Designing a Nanobody Against a GGDEF Domain

The chemical problem at this site was how to cover an uneven, partly greasy surface without burying polar groups that have no partner. Exposed loop backbone lay beside a helix bearing both tiny and charged side chains. The target was a diguanylate cyclase (GGDEF) domain-containing protein from Arboricoccus pini, possibly represented by only one domain, and the binder was a nanobody. All structures and binding effects described here were computed, not measured.

Target sequence: MHFFAFYDVLTGLPNRRLFLEKLLQSLEHARVINGMVAVLLLDLDRFRLINESLGFATGDQVLSAVAGRLVAQLGEQETTARLSSDEFIILVPNVGSVEAAGKMARHLLETIRSGLVLADHELSL

Starting nanobody: QVQLVESGGGLVQPGRSLRLSCAASGYSISNLYVAWYRQAPGKQRELVASINGIGYTYYADSVKGRFTISRDNGKNTVYLQMNSLKPEDTAVYYCNVYFSGYWGQGTQVTVSS

Predicted structure:
């Protein structure tokens, strides 16, 4: 397995390619069980400002912290990947309803937006 | 073929320490997101600590300040140093490369007076 073909070097999370492969598997399974799949996209609204005012090293620490918080909130069935500098995507392979997907998205946003303490700074996202 | 082998668990008294090891074979884990999870009987598996490709660490609130995750690239091994152990830390501990699908049999940690 070639790590760099499937994983983001900074965070160690799946990249776009690996995420898409898992998504296809999840959609096929959902067809079989007549289930529902949710895909959540998260953008870090202030990430460019963090890079510009605090430097790229701090920006990398923010991305690493977000990755850790997402993985901590997600179960074994859910998957997260980093798509680009400030974009994360989450696969929820068997969601019970649209309402449940919305509740999860709100919860994840609250977890991410909690203050971050990085390099002696507390940041809000 | 890829293997992750956890070791270092045991029975200890509250307040004592253990160091868990996660040794990888079959490929390098030096740039990977490696995490320790634990599962107590009747509970869901939960993330305890993780270390990403650049060495950034994350800790669950319940262990922050007591546990330390580290990586030794020369030994292809990730460690979990567990200090000030409490009875609520009793669980089977697993290491995992995120999204790899491989879970070992784990190592039992029991904290009991």
């Amino acid at each position: 397995m070639h790590f760099f073909a499937f994983y983001d070097v900074l965070t160690g999370l799946p990249n776009r390619r690996l995420f898409l492969e898992k998504l296809l598997q999840s959609l096929e399974h959902a067809r079989v069980i007549n289930g529902m799949v949710a895909v959540l996209l998260l953008d870090l609204d202030r990430f460019r400002l963090i890079n510009e005012s605090l430097g790229f090293a701090t920006g990398d620490q923010v991305l690493s912290a977000v990755a850790g918080r997402l993985v901590a909130q997600l179960g074994e069935q859910e998957t997260t990947a980093r798509l680009s500098s400030d974009e994360f995507i989450i696969l929820v392979p068997n969601v019970g309803s649209v309402e449940a997907a919305g509740k999860m998205a709100r919860h994840l946003l609250e977890t991410i937006r909690s203050g971050l303490v990085l390099a002696d700074h507390e940041l809000s996202l | 073929q890829v293997q992750l082998v956890e070791s270092g668990g045991g029975l200890v008294q509250p307040g004592r320490s253990l160091r868990l090891s996660c040794a990888a074979s079959g490929y390098s884990i030096s740039n990977l997101y490696v995490a320790w999870y634990r599962q107590a009987p009747g509970k869901q598996r939960e993330l305890v600590a993780s270390i990403n490709g650049i060495g950034y660490t994350y800790y669950a609130d319940s262990v922050k300040g007591r546990f330390t995750i580290s990586r030794d690239n020369g030994k292809n091994t990730v460690y979990l140093q567990m200090n000030s152990l409490k009875p609520e830390d009793t669980a089977v501990y697993y290491c995992n490369v995120y999204f790899s699908g491989y879970w070992g049999q784990g190592t039992q940690v029991t904290v009991s007076s």

Residues are numbered sequentially along each chain, without an antibody numbering scheme. Each round edited the template, meaning the best design so far. The first template was the starting nanobody, which could not be placed reliably on the target.

Round 1. With the binder's Leu32 to Val in CDR1 and Tyr98 to Leu in CDR3, predicted binding came out weaker than for the template. Both edits shortened a side chain. Neither design had a dependable pose, so the loss could not be traced to a contact or to either edit.

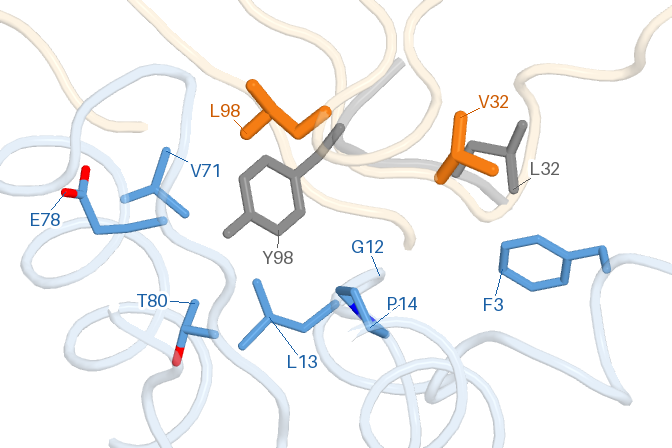
Leu32 to Val and Tyr98 to Leu near the target's Phe3, Pro14 and Val71, with old side chains gray, new ones orange and target residues blue. Dashes in these pictures mark polar contacts in a single prediction; the text counts only contacts that most of the models share.

Round 2. Binding was examined for Tyr56 to Arg in CDR2 together with Tyr98 to Gly, and the result was a predicted loss. Two aromatic rings gave way to a positive charge and a flexible backbone. The placement remained uncertain, leaving the cause open.

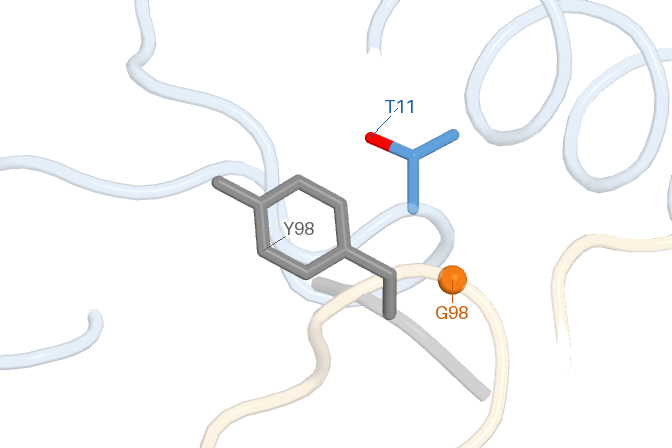
Tyr98 to Gly near the target's Thr11, with the old binder laid onto the new pose.

Round 3. Given Phe99 to Tyr in CDR3, the variant was expected to fall short of the template. The edit added only a hydroxyl, but no trustworthy model showed what that group met.

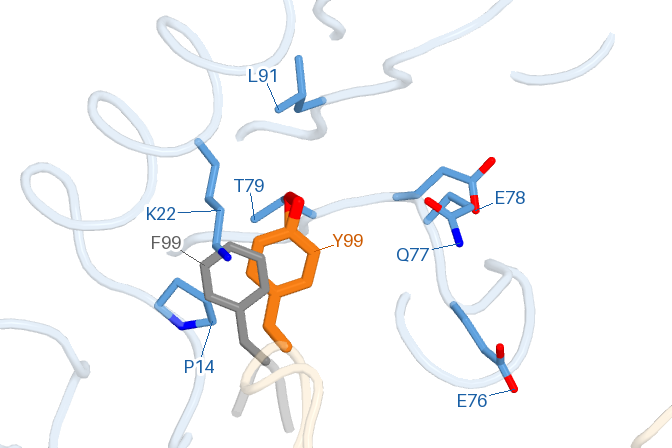
Phe99 to Tyr near the target's Pro14, Lys22 and Thr79.

Round 4. Tyr98 to Phe made for a worse predicted binder. The ring stayed and the hydroxyl went, which hinted that the hydroxyl was useful, though there was still no reliable interface to inspect.

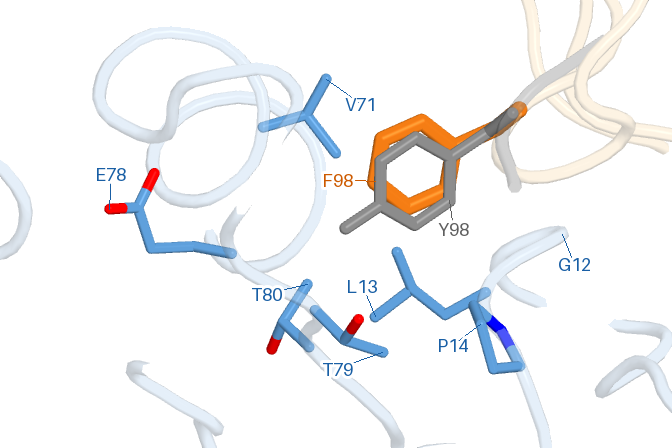
Tyr98 to Phe near the target's Leu13, Pro14, Val71 and Thr80.

Round 5. For predicted binding, Tyr33 to Phe in CDR1 was highly beneficial, and the variant became the template. A confident pose emerged, with Phe33 against the target's Gly12, Gly68 and Val71. Glycines leave flat patches that a ring can approach closely. A hydroxyl there would plausibly have been crowded, or stripped of water without gaining a partner.

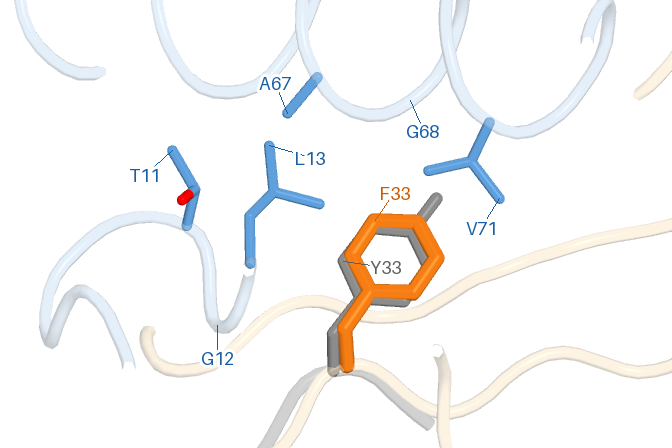
Tyr33 to Phe near the target's Gly12, Gly68 and Val71.

Round 6. Against the template, the variant with Tyr58 to Phe in CDR2 roughly tied on predicted affinity. Either ring rested on the target helix at Gly68, Arg69 and Ala72, so the hydroxyl seemed dispensable. The binder's Tyr27 and Asn31 also reached the target's Phe3 and Phe4, without clear benefit. The template kept Tyr58.

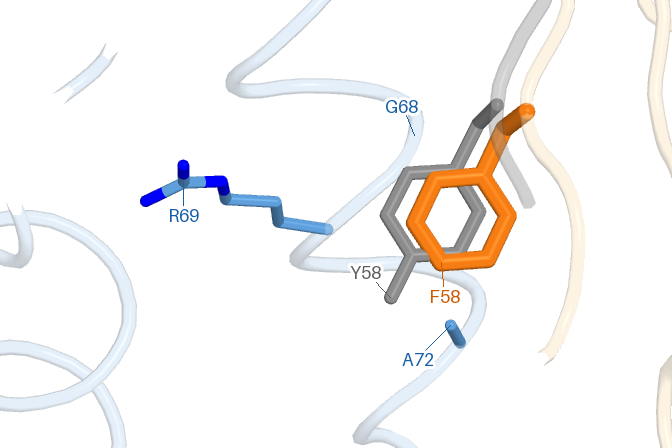
Tyr58 to Phe beside the target's Gly68, Arg69 and Ala72.

Round 7. With Asn52 to Met in CDR2 and Tyr98 to Thr, computed binding came out far weaker. Asn52 had touched the target's Thr11 and hydrogen-bonded to Ser64 and the Leu10 backbone. Tyr98 had covered the target's Leu13, Pro14, Val71 and Thr80, bonding to the Thr80 backbone. The variant had no convincing pose. Methionine is a poor hydrogen-bonder and threonine lacks tyrosine's reach, so either edit could have been responsible.

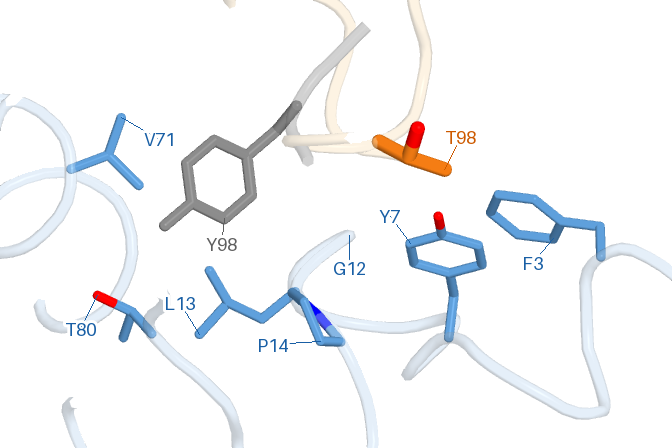
Tyr98 to Thr near the target's Leu13, Pro14, Val71 and Thr80.

Round 8. The test of Tyr58 to Arg returned a large predicted loss. The ring's packing on the target's Gly68, Arg69 and Ala72 gave way to an uncertain placement. Since phenylalanine had been tolerated, the likely problems were the missing ring and a positive charge next to Arg69.

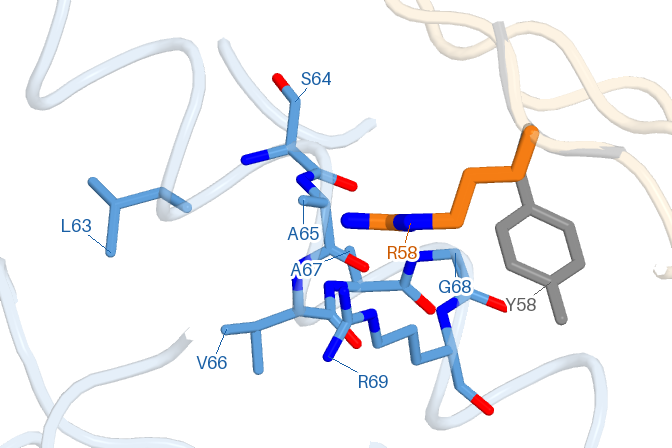
Tyr58 to Arg near the target's Gly68 and Arg69, with the variant laid onto the earlier pose.

Round 9. Given Ile54 to Trp in CDR2, the variant was expected to bind much less well than the template. Ile54 had leaned on the target's Leu10, a compact aliphatic pairing. With tryptophan the complex could not be modelled confidently, perhaps because the broad indole did not fit beside that loop.

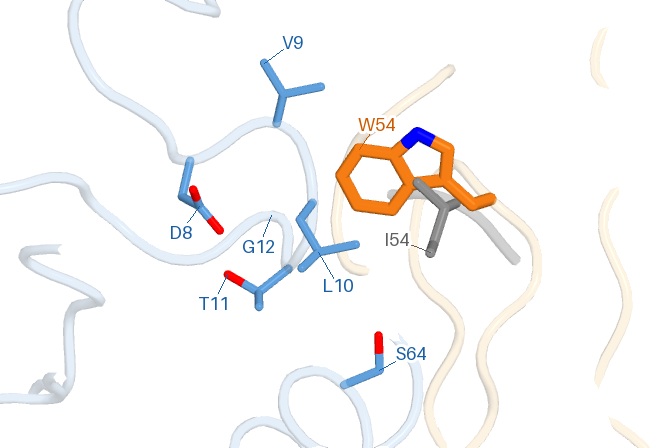
Ile54 to Trp near the target's Leu10 and Ser64, with the variant laid onto the earlier pose.

Round 10. Ser50 to Thr in CDR2 made for a far worse predicted binder. Ser50 had only grazed the target's Gly68, yet one added methyl left no reliable pose. So light a contact did not explain the loss, although space may have been very tight.

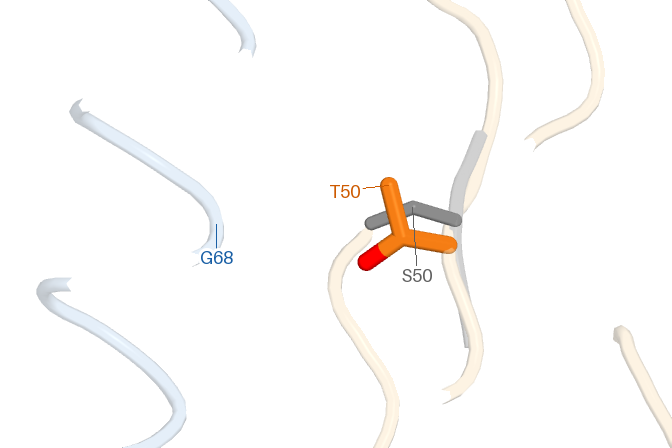
Ser50 to Thr near the target's Gly68.

Round 11. For modelled binding, Tyr98 to Ile was harmful. Isoleucine kept only the target's Val71, giving up Leu13, Pro14 and Thr80, including the hydrogen bond. The binder's Phe99 traded its packing on Leu18 and Lys22 for Val71 and Thr80, and its backbone bonded to Lys22. This rearrangement apparently could not replace tyrosine's broad ring and polar tip.

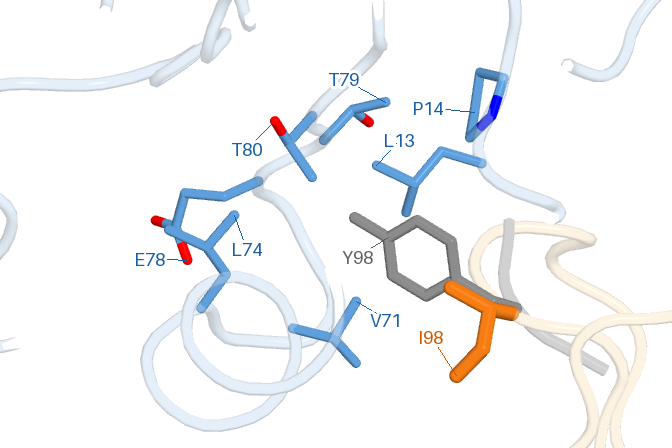
Tyr98 to Ile near the target's Pro14, Val71 and Thr80.

Round 12. Against the template, the Phe99 to Leu variant lost on predicted affinity. Leucine still met the target's Pro14 and Thr79 but no longer touched Leu18 or Lys22 on the neighboring helix. That reduced coverage probably outweighed a new contact between the binder's Tyr27 and the target's Phe3.

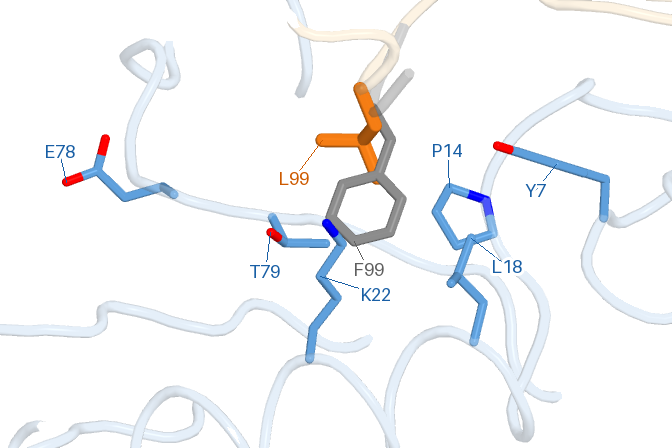
Phe99 to Leu near the target's Pro14, Leu18, Lys22 and Thr79.

Round 13. With Gly53 to Ser in CDR2, predicted binding came out weaker. Glycine had skimmed the target loop from Val9 to Gly12. Serine hydrogen-bonded to the backbone of Val9 and Leu10, and the binder's Phe99 gained a backbone bond to the target's Tyr7. The added bonds did not account for a loss, and may have failed to repay the cost of shedding water.

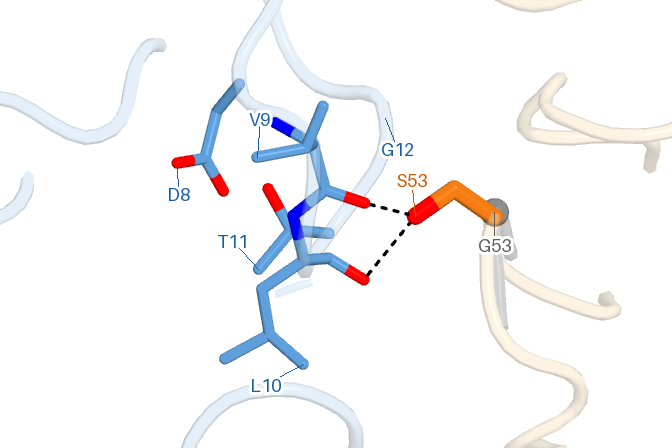
Gly53 to Ser beside the target loop from Asp8 to Gly12.

Round 14. When Tyr98 to Arg was examined, the result was a large loss in computed binding. No dependable pose replaced the one in which tyrosine had spanned the target's Leu13, Pro14, Val71 and Thr80. Arginine can donate hydrogen bonds, but its charge presumably suited this largely nonpolar patch poorly.

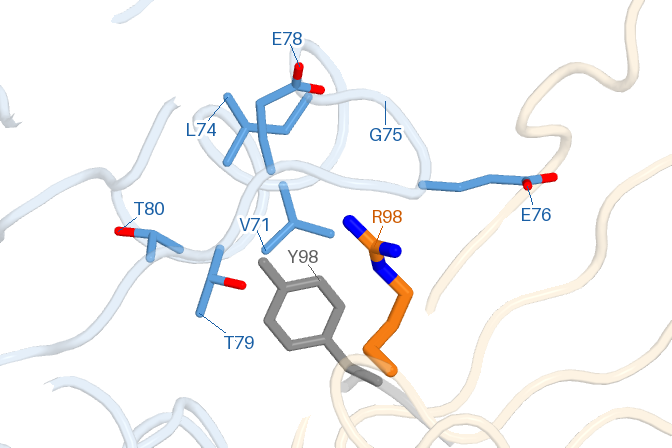
Tyr98 to Arg near the target's Val71, Glu78 and Thr80.

Round 15. Given Gly53 to Pro, the variant was expected to surpass the template, and it took that role. Glycine's faint contact became real packing on the target's Val9, Leu10, Thr11 and Gly12. Unlike serine, proline offered a nonpolar ring and probably stiffened CDR2. The binder's Asn31 and Ile54 gained contacts with Phe4 and Asp60, respectively, while its Leu47 left Val71 and its Asn52 left Thr11.

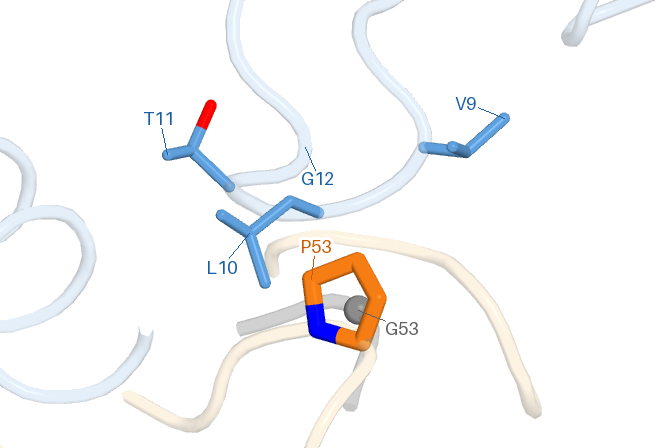
Gly53 to Pro beside the target's Val9, Leu10, Thr11 and Gly12.

Round 16. Tyr58 to Phe, now alongside Pro53, made for an essentially unchanged predicted binder. The ring again lay on the target's Gly68, Arg69 and Ala72, and the binder's framework residue Leu47 regained Val71. The edit was not carried forward from this round.

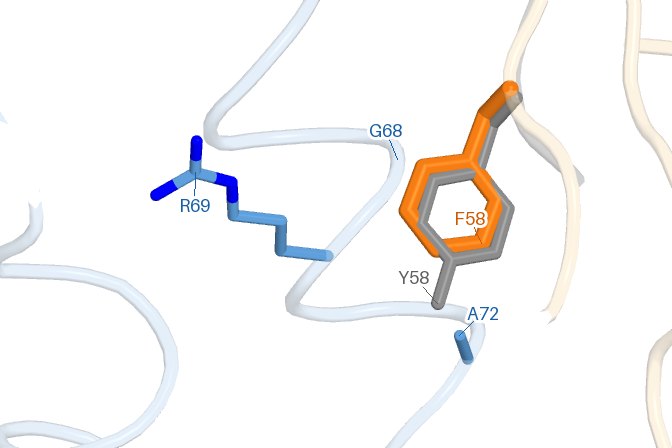
Tyr58 to Phe beside the target's Gly68, Arg69 and Ala72.

Round 17. For predicted binding, Tyr58 to Phe combined with Phe99 to Val was beneficial, and both edits entered the template. Because Phe58 alone had just been neutral, the gain pointed to Val99, at least in this pairing. Phe58 kept the same helix contacts. Val99 retained the target's Pro14, Leu18, Lys22 and Thr79, plus a backbone hydrogen bond to Tyr7. Unchanged contacts could not explain the gain, but valine's branching near the backbone may have favored a loop shape that leucine did not.

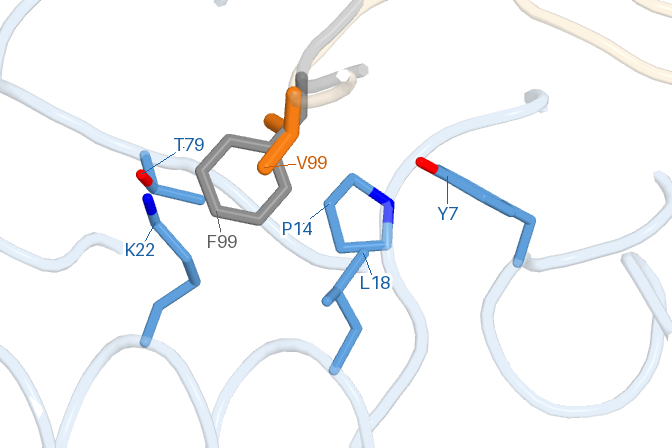
Phe99 to Val near the target's Tyr7, Pro14, Leu18, Lys22 and Thr79.

Round 18. Against the template, the Ile54 to Tyr variant lost heavily on predicted affinity. Tyrosine kept the target's Leu10 but lost Asp60, and the pose shifted. The binder gained contacts at Leu10 and Thr11, while its Tyr27, Asn31 and Phe33 came away from Phe3, Phe4 and Gly68, respectively. As with tryptophan, a bulky ring seemed to dislodge the binder.

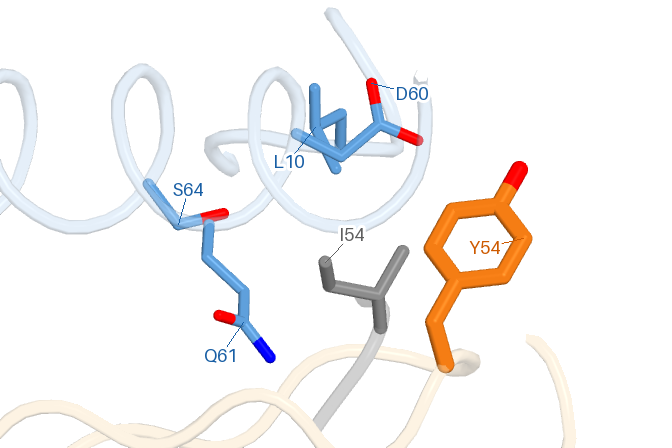
Ile54 to Tyr near the target's Leu10, Asp60 and Ser64.

The best design was that of round 17, carrying Tyr33 to Phe, Gly53 to Pro, Tyr58 to Phe and Phe99 to Val. It had a confident modelled interface and was predicted to bind far better than the start.

Final nanobody: QVQLVESGGGLVQPGRSLRLSCAASGYSISNLFVAWYRQAPGKQRELVASINPIGYTFYADSVKGRFTISRDNGKNTVYLQMNSLKPEDTAVYYCNVYVSGYWGQGTQVTVSS

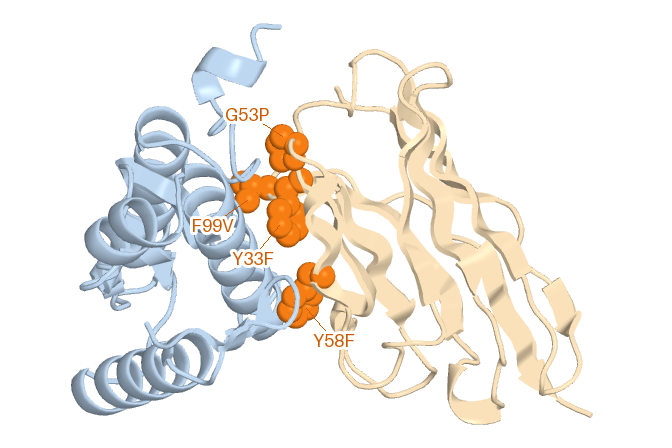
The final complex, with the target pale blue, the binder pale orange and side chains that differ from the start as orange spheres.

The predictions favored close, mostly nonpolar packing with a few well-placed hydrogen bonds. The target's Gly12, Gly68 and Val71 called for phenylalanine at binder position 33, while the helix face from Gly68 to Ala72 accepted phenylalanine or tyrosine at 58. The target loop from Val9 to Gly12 suited proline at 53 and compact isoleucine at 54, with a small serine at 50 nearby. Tyrosine at 98 supplied both a ring and a bond to the target's Thr80 backbone, and valine did best at 99, alongside Phe58.

Other modelled contacts were not probed by single edits. These included the binder's Asn52 bonding to Ser64, its Tyr56 on Ser64 and Ala65, its Arg45 in a salt bridge with Glu76, and its CDR1 against Phe3 and Phe4. In the binder, the predictions argued against a hydroxyl at 33, threonine at 50, serine at 53, large aromatics at 54, arginine at 58, leucine or tyrosine at 99, and every replacement tried at 98.